# Fitting a nanobody to an archaeal sulfur carrier

A lone tyrosine stands out at this site, an aromatic ring in a loop otherwise rich in glycines and charged residues, next to a helical surface. It belongs to the molybdopterin synthase sulfur carrier subunit of an unclassified Candidatus Bathyarchaeota archaeon. All structures and effects described here are a structural model's predictions, plausible but not checked by experiment.

The target: MSARALPVLVSKSLHVSVRFFTTLREVTGKKEETLEFPKGKTVTVDRVLKRLTQRYGREFVEYVYDGKTGEVKGFIQFLVNGRSTSSLKGLATRLADGDVLAIIPPVGGG

The starting nanobody: QVQLVESGGGLVQAEGSLRLSCLVSGDNDDLYDIGWYRQAPGKQREFVARIFVNGFELYADSVRGRFTISKDNSKKTLYLQMGSLQPEDTAVYYCRLFEDSLYWGQGTQVTVSS

Backbone model:
């Protein structure tokens, strides 16, 4: 038997799927999008947010960031593959290729 | 590693103006937000202003209309132009780089006399 292993298929880019909920769907016009980042640099939740502020501008920044603290609003939840970043490293949580980031503002009655 | 060095602080009369600078040095991502915080004696550190990667500026209510944040990416320098200064603006002003790691400068003292 020829033991010719298939080459490992390595993407030159890291892909993260971002899922938007509630008002963020209206702000972005999307339920979900895939962002592409060059390999060789760490991609964190914070870096994804920076990309989104570039793409969606003022309305995104005003919805997500708190003018009293200069930080992301504390009531917005971030889930990486369903796991809250508050149990990980917060906005510094690293993302791997194929990860899903959900951005969940609060919902009434929820 | 990233280092932040603030400068431009000093003593200024009420209604005066002052310009702070923050030099960013070291190995940092070219996609960064950066901003200013301040801390008066006996008070918690408070937000002053943040400039986002796309150039959008966010200001605390207490400084809106009086302070202007800006950056020069080619010089890796953040600025805070402070006008109409009042005694309650007296504080140590800190530069902060918004990255995964906490990067703060050591601060520069601004004292506004009445």
């Amino acid at each position: 038997m020829s033991a010719r292993a298939l080459p490992v298929l390595v993407s030159k880019s890291l892909h993260v799927s971002v899922r938007f909920f509630t008002t963020l769907r209206e702000v972005t016009g999307k339920k979900e999008e895939t962002l592409e980042f060059p390999k060789g640099k760490t991609v964190t939740v914070d870096r994804v947010l920076k990309r989104l502020t570039q793409r969606y501008g003022r309305e995104f920044v005003e919805y997500v960031y708190d003018g009293k603290t200069g930080e992301v609003k504390g009531f917005i939840q971030f889930l990486v593959n369903g796991r809250s970043t508050s149990s990980l490293k917060g906005l510094a949580t690293r993302l791997a290729d194929g990860d899903v980031l959900a951005i969940i503002p609060p919902v009434g009655g929820g | 590693q990233v280092q932040l060095v603030e400068s431009g602080g000093g003593l200024v009369q009420a209604e005066g103006s002052l310009r702070l600078s923050c030099l960013v040095s070291g190995d940092n991502d070219d996609l960064y937000d950066i901003g200013w915080y301040r801390q008066a004696p006996g008070k918690q550190r408070e937000f002053v202003a943040r400039i986002f990667v796309n150039g959008f500026e966010l200001y605390a209510d207490s400084v809106r209309g009086r302070f202007t944040i800006s950056k020069d990416n080619s010089k890796k320098t953040l600025y805070l132009q402070m006008g109409s200064l009042q005694p309650e603006d007296t504080a140590v002003y800190y530069c902060r780089l918004f990255e995964d790691s906490l990067y703060w400068g050591q601060g520069t003292q601004v004292t506004v006399s009445s």

Numbering runs sequentially along each chain, without an antibody scheme. Every change is in the binder, and each mutant is built on and compared with the baseline, the best design so far.

## The binding loops and the helical surface

With D29N/N54R/F98H/D100P, is the modelled complex more or less stable? Far less, and no reliable pose emerges. In the baseline, binder Asp29 in CDR1 forms a salt bridge with target Arg47. Binder Asn54 (CDR2), Phe98 and Asp100 (both CDR3) hydrogen-bond to target Thr53, Lys50 and Thr44, respectively. Trading acids for an added arginine may suit this basic surface poorly.

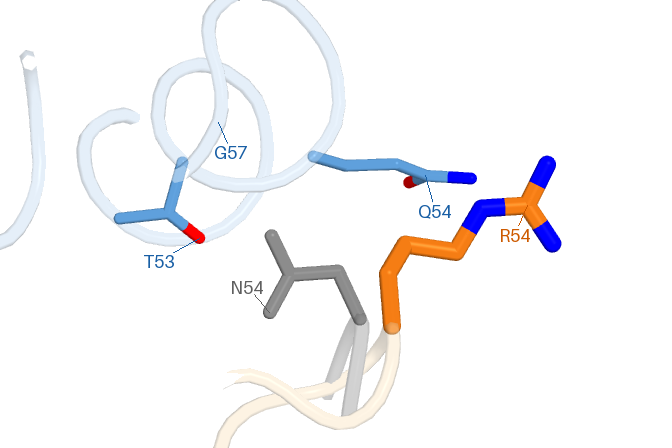
N54R beside target Thr53, Gln54 and Gly57, with the old side chain gray, the new one orange and target residues blue. Dashes in these pictures mark polar contacts in a single prediction; the discussion ignores those that don't recur across predictions.

What does L31F/F52V/F98E/D100L do to predicted binding? It becomes much weaker, with no clear placement for the binder. Among the residues replaced, binder Leu31 only grazes the target, while Phe52 in CDR2 rests against target Val61 and Tyr65. Valine may be too short to cover that patch.

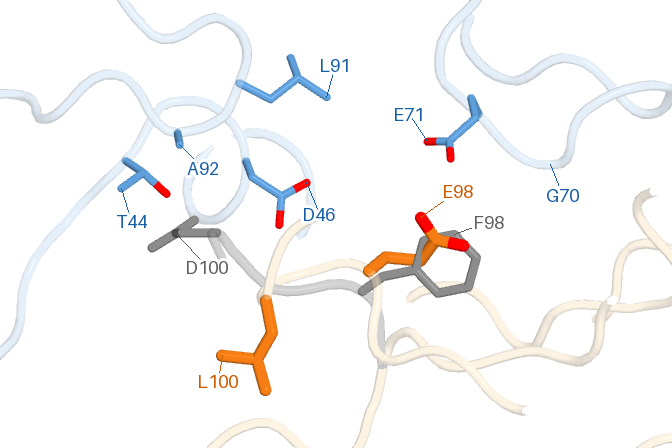
D100L and F98E, overlaid on the earlier pose, near target Thr44, Asp46, Gly70 and Glu71.

Is F56I estimated to strengthen, weaken or preserve binding? It strengthens it, by this estimate, and joins the baseline. The CDR2 phenylalanine lies against target Arg58, Val61 and Glu62. Isoleucine keeps Arg58 and Val61 and exchanges Glu62 for Gly57. A compact, branched hydrocarbon probably sits more snugly beside a glycine, where the backbone is exposed.

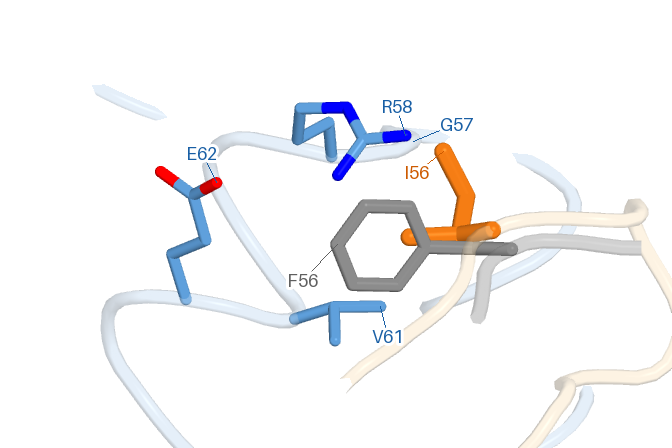
F56I with target Gly57, Arg58, Val61 and Glu62.

Up, down or flat: predicted binding after D29Y/I56Q? Sharply down, and the model cannot settle on a pose. Binder Asp29, now paired with target Lys41, loses its charge, and a polar amide replaces the isoleucine against target Val61. Either could be costly.

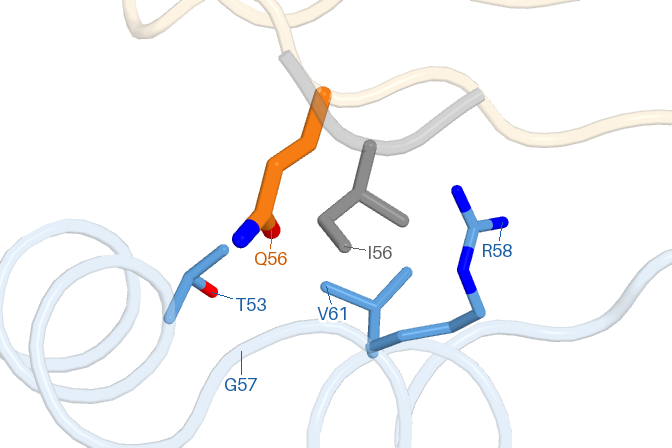
I56Q with target Thr53, Gly57, Arg58 and Val61.

True or false: L31Q/I56E/R96N/F98T is predicted to outperform the baseline? False, it falls far short and has no dependable pose. It puts a charge at the binder's hydrophobic position 56 and removes the CDR3 arginine that pairs with target Glu71, though the effects cannot be separated.

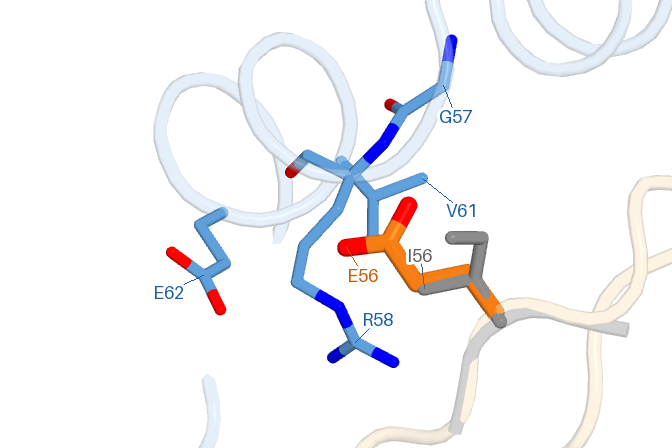
I56E, overlaid on the earlier pose, with target Gly57, Arg58, Val61 and Glu62.

## CDR3 and the charged residues around it

Would F52D/V53P/F98I/E99K make the modelled complex more or less stable? Much less, leaving the binder's position uncertain. Aspartate is a poor substitute for the binder ring covering target Thr53, Val61 and Tyr65. Binder Glu99 also lies near target Lys50, which might repel a lysine.

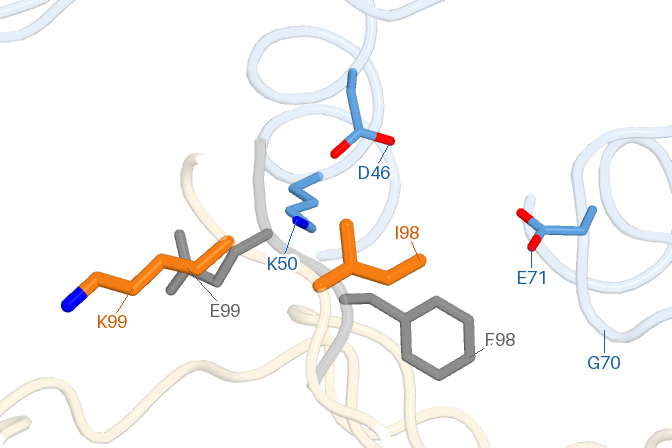
F98I and E99K, overlaid on the earlier pose, with target Asp46, Lys50, Gly70 and Glu71.

How does predicted binding respond to D33N/R96G? It weakens greatly, and no convincing pose remains. Binder Asp33 in CDR1 sits at the edge of target Lys50, and binder Arg96 forms the salt bridge with target Glu71. Neutralizing both probably removes a useful match of opposite charges.

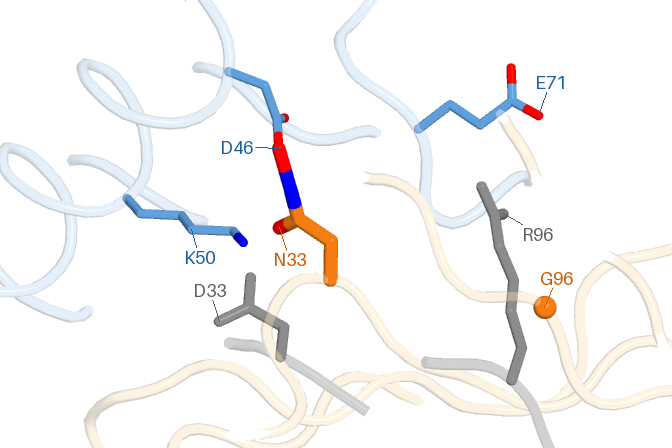
D33N and R96G with target Asp46, Lys50 and Glu71.

What is the best estimate for D100G: stronger, weaker or preserved binding? Roughly preserved, so the baseline keeps Asp100. The aspartate hydrogen-bonds to target Thr44 but sits close to the like charge of target Asp46. Glycine gives up the bond and the repulsion, which may cancel out. Binder Phe52 also loses touch with target Thr53.

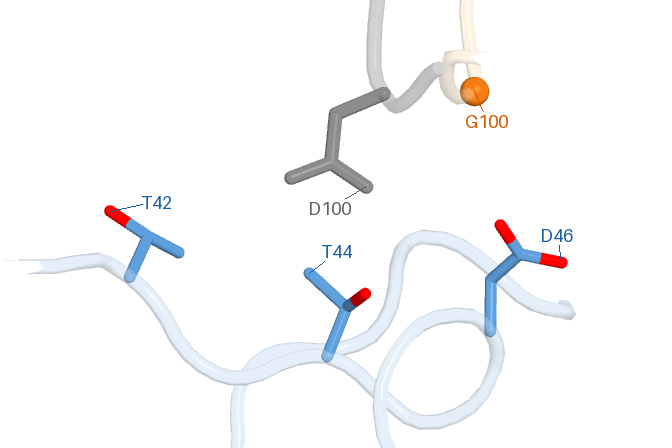
D100G with target Thr42, Thr44 and Asp46.

## CDR2 and the tyrosine loop

Does predicted binding go up, down or stay flat with R50Y/N54H/I56P/D100G? Far down, with no trustworthy pose. Since D100G is tolerated alone, suspicion falls on the CDR2 changes. Binder Arg50 lies against target Tyr65 and hydrogen-bonds to the backbone of target Gly70, while proline at binder position 56 could distort the loop.

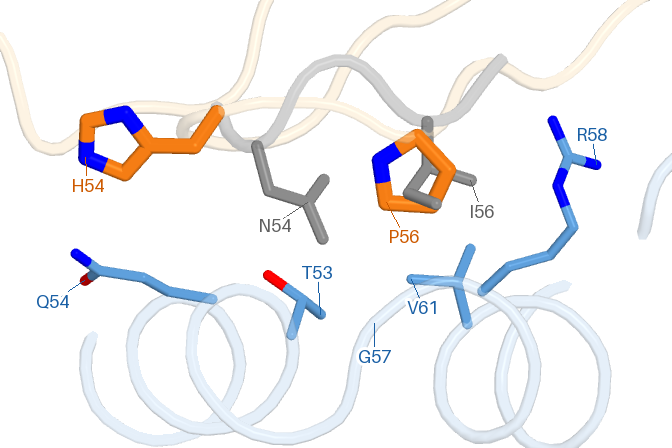
N54H and I56P with target Thr53, Gln54, Gly57, Arg58 and Val61.

True or false: D29E/L31S/R50M/N54L should beat the baseline in the model? False, by a wide margin, and the pose is unresolved. Glutamate preserves the charge at binder position 29, but methionine cannot donate a side-chain hydrogen bond to target Gly70 as Arg50 can. That is one possible cause among the four changes.

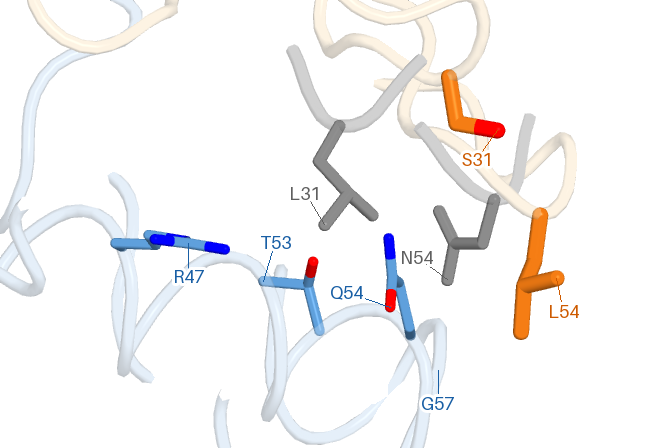
N54L and L31S with target Arg47, Thr53, Gln54 and Gly57.

If E57T/L58M goes in, is the computed complex more or less stable? More stable, and both changes enter the baseline. Binder Leu58 rests on target Gly67, whereas methionine also reaches Tyr65 and Gly70. Its long, flexible chain seems suited to lying along this loop. Binder Thr57 only brushes target Arg58, as the glutamate did, and binder Asp29 regains its salt bridge with target Arg47. The gain belongs to the pair.

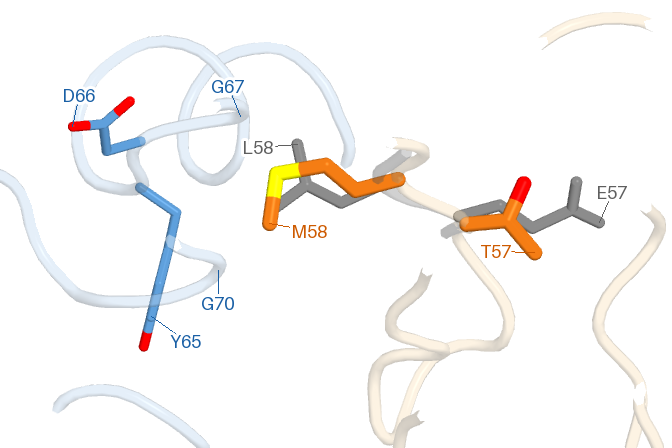
L58M and E57T with target Tyr65, Asp66, Gly67 and Gly70.

What consequence does N54L have for predicted binding? Essentially none, and Asn54 stays. Leucine keeps the contact with target Gln54 but loses the hydrogen bond to the backbone of target Thr53. That bond appears dispensable here, or else leucine's packing makes up for it.

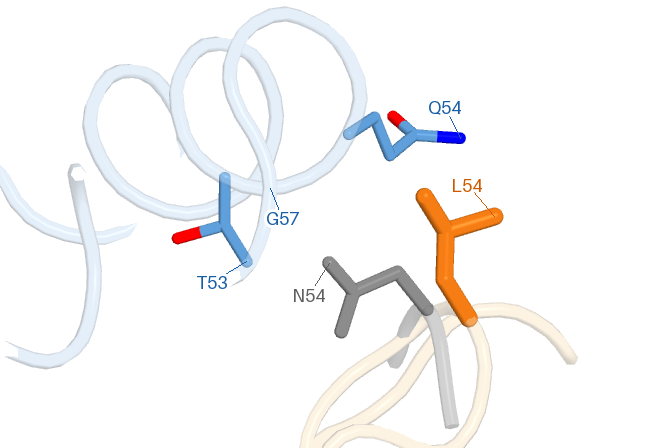
N54L with target Thr53, Gln54 and Gly57.

By the model's estimate, does R50Q/F52I/M58H/R96E strengthen, weaken or preserve binding? It weakens it severely, yielding no reliable pose. Binder Arg50, Phe52 and Met58, which surround target Tyr65, all change together. The arginine paired with target Glu71 also becomes an acid that would likely repel it.

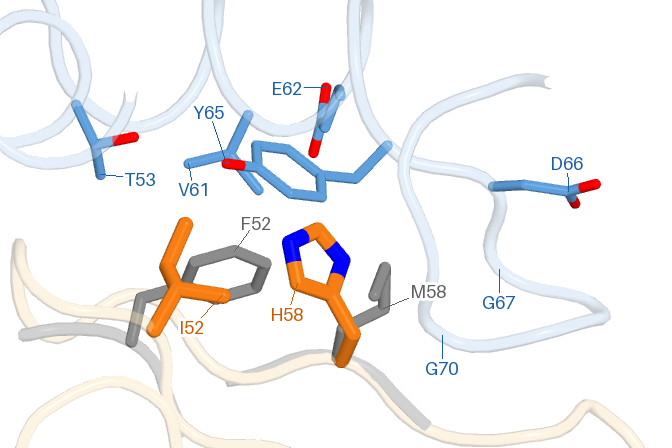
M58H and F52I, overlaid on the earlier pose, with target Thr53, Val61, Tyr65, Gly67 and Gly70.

## CDR1 and its neighbours

Predicted binding after D29V: up, down or flat? Down. Binder Asp29 forms salt bridges with target Lys41 and Arg47, while valine makes no lasting contact. Binder Val53 also loses its contact with target Gln54. This single change suggests that the acid helps hold this baseline against the target's basic edge.

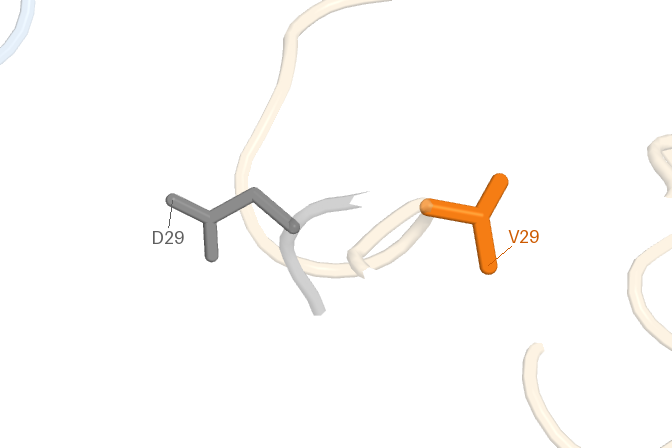
D29V, with the old binder overlaid on the new pose and no target residue close enough to draw.

True or false: D29Q/R50I is expected to bind better than the baseline? False, it does far worse and finds no clear pose. Glutamine cannot form the salt bridges of binder Asp29, and isoleucine cannot supply Arg50's hydrogen bond to target Gly70. The drop exceeds that of D29V, hinting that the binder's arginine matters too.

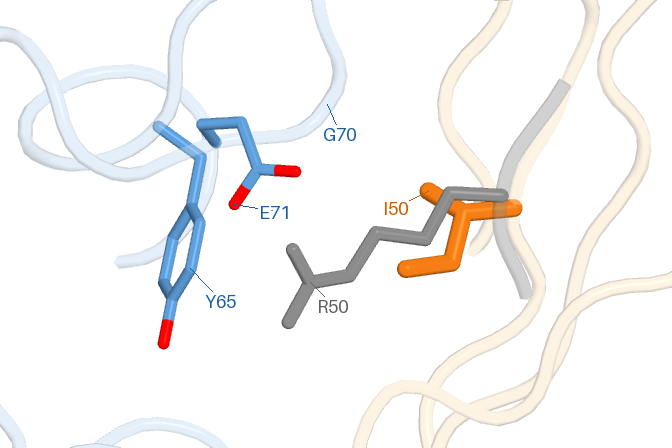
R50I with target Tyr65, Gly70 and Glu71.

Does D29V/N54L/M58L/F98W leave the modelled complex more or less stable? Less stable. Binder Val29 again makes no steady contact, Leu54 rests on target Gln54, and Leu58 retreats to target Gly67 alone. Binder Trp98 hydrogen-bonds to target Glu71, replacing Phe98's backbone bond to target Lys50. D29V is harmful by itself, so this says little about the tryptophan.

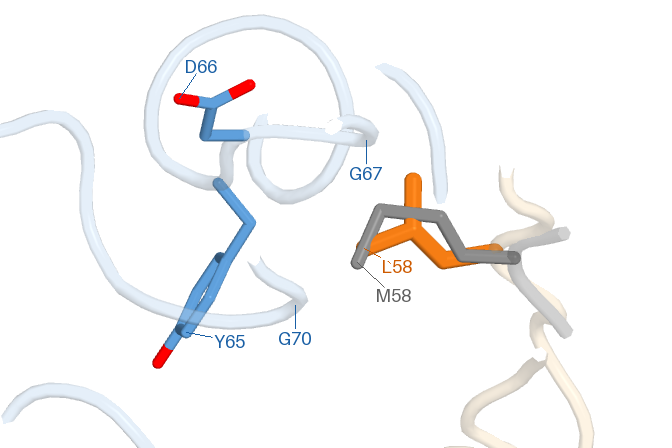
M58L with target Tyr65, Asp66, Gly67 and Gly70.

## Around target Lys50 and the CDR2 turn

What happens to predicted binding with V53P/N54G/F98W/E99D? It becomes stronger, and all four changes join the baseline. Binder Val53 rests on target Gln54, but proline moves onto target Lys50, and binder Gly54 gives up the bond to target Thr53. Proline followed by glycine often favors a tight turn, which may help here.

Binder Trp98 keeps the backbone hydrogen bond to target Lys50, and Asp99 grazes that lysine. Binder Asp33 gains a salt bridge to it, while Asp29 loses the one to target Arg47. The interface seems to gather around Lys50, although no single change can take the credit.

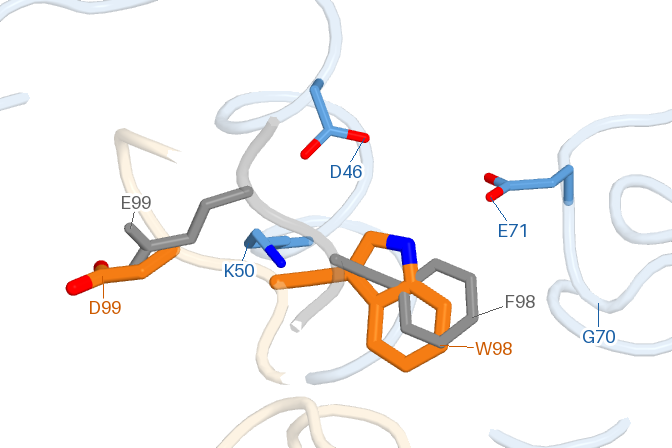
F98W and E99D with target Asp46, Lys50, Gly70 and Glu71.

Is binding estimated to be stronger, weaker or preserved with R50Q/F52W/I56Y/Y59S? Much weaker, although many contacts survive. Binder Gln50 keeps the bond to target Gly70 and avoids the like charge of target Lys50. Binder Trp52 covers the same residues as phenylalanine, and Ser59, like tyrosine, only skims target Gly67.

Binder Tyr56 hydrogen-bonds to target Glu62 but leaves Gly57. Meanwhile, binder Thr57 loses a backbone bond to target Arg58, and Met58 comes away from target Tyr65 and Asp66. The larger rings may push CDR2 out of place, at a cost that new CDR1 contacts with target Arg47 and Lys50 do not repay.

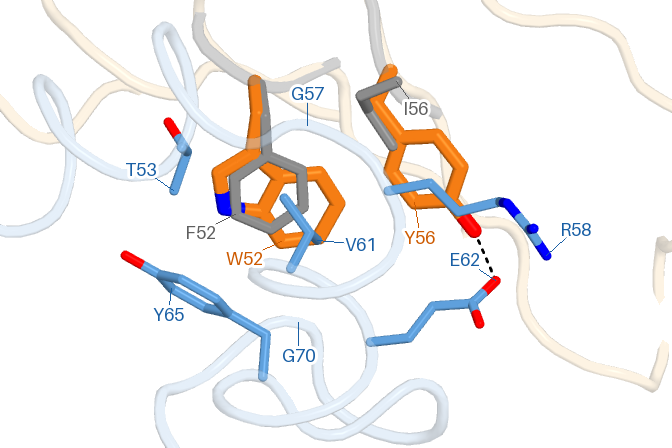
F52W and I56Y with target Thr53, Gly57, Arg58, Val61, Glu62 and Tyr65.

Is predicted binding up, down or flat after G54L/D100G? Steeply down. Binder Leu54 presses on target Gln54, which glycine only skims, and position 100 stays marginal. Binder Met58 loses target Gly70, Asp33 nears the like charge of target Asp46, and Tyr37 gains a bond to target Glu71. Both substituted residues are tolerated singly in earlier baselines, and the contacts do not fully explain the drop. Perhaps the turn needs glycine once Pro53 precedes it.

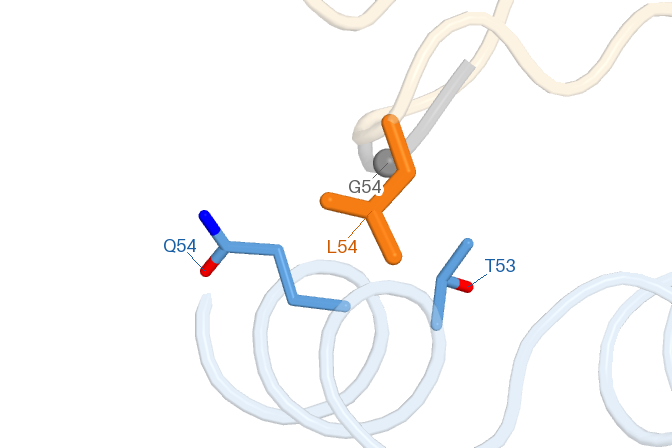
G54L with target Thr53 and Gln54.

## What this target wants

The best design carries V53P/N54G/F56I/E57T/L58M/F98W/E99D. It is predicted to bind far better than the starting nanobody, with a confidently modelled interface.

Its sequence: QVQLVESGGGLVQAEGSLRLSCLVSGDNDDLYDIGWYRQAPGKQREFVARIFPGGITMYADSVRGRFTISKDNSKKTLYLQMGSLQPEDTAVYYCRLWDDSLYWGQGTQVTVSS

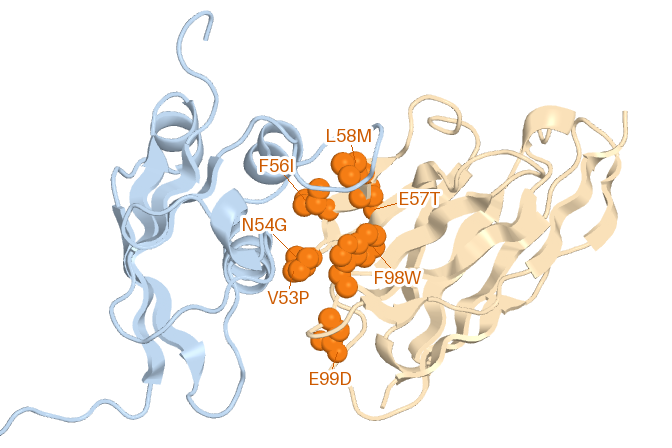
The whole final complex, with the target pale blue, the binder pale orange and side chains that differ from the start as orange spheres.

The predictions favor a close-fitting, hydrophobic CDR2: binder Phe52 over target Val61 and Tyr65, a compact Ile56 against target Gly57, Arg58 and Val61, and a flexible Met58 along the tyrosine loop. Binder Arg50 and the framework's Tyr37 hydrogen-bond to that loop's backbone, and framework Phe47 lies against it. The two framework residues are never varied.

Around this core, the model favors complementary charges, with binder Asp33 facing target Lys50 and binder Arg96 facing target Glu71. Binder Pro53 and the backbone of Trp98 also hold Lys50. An acid at binder position 29 helps in an earlier baseline, though it is not among the final design's main contacts.

The predictions argue against removing those charges, putting polar or bulky side chains at binder position 56, shrinking Phe52 or disturbing the Pro53–Gly54 turn. Most of these warnings come from combined changes, and any change that is harmless in one baseline needs checking again in the next.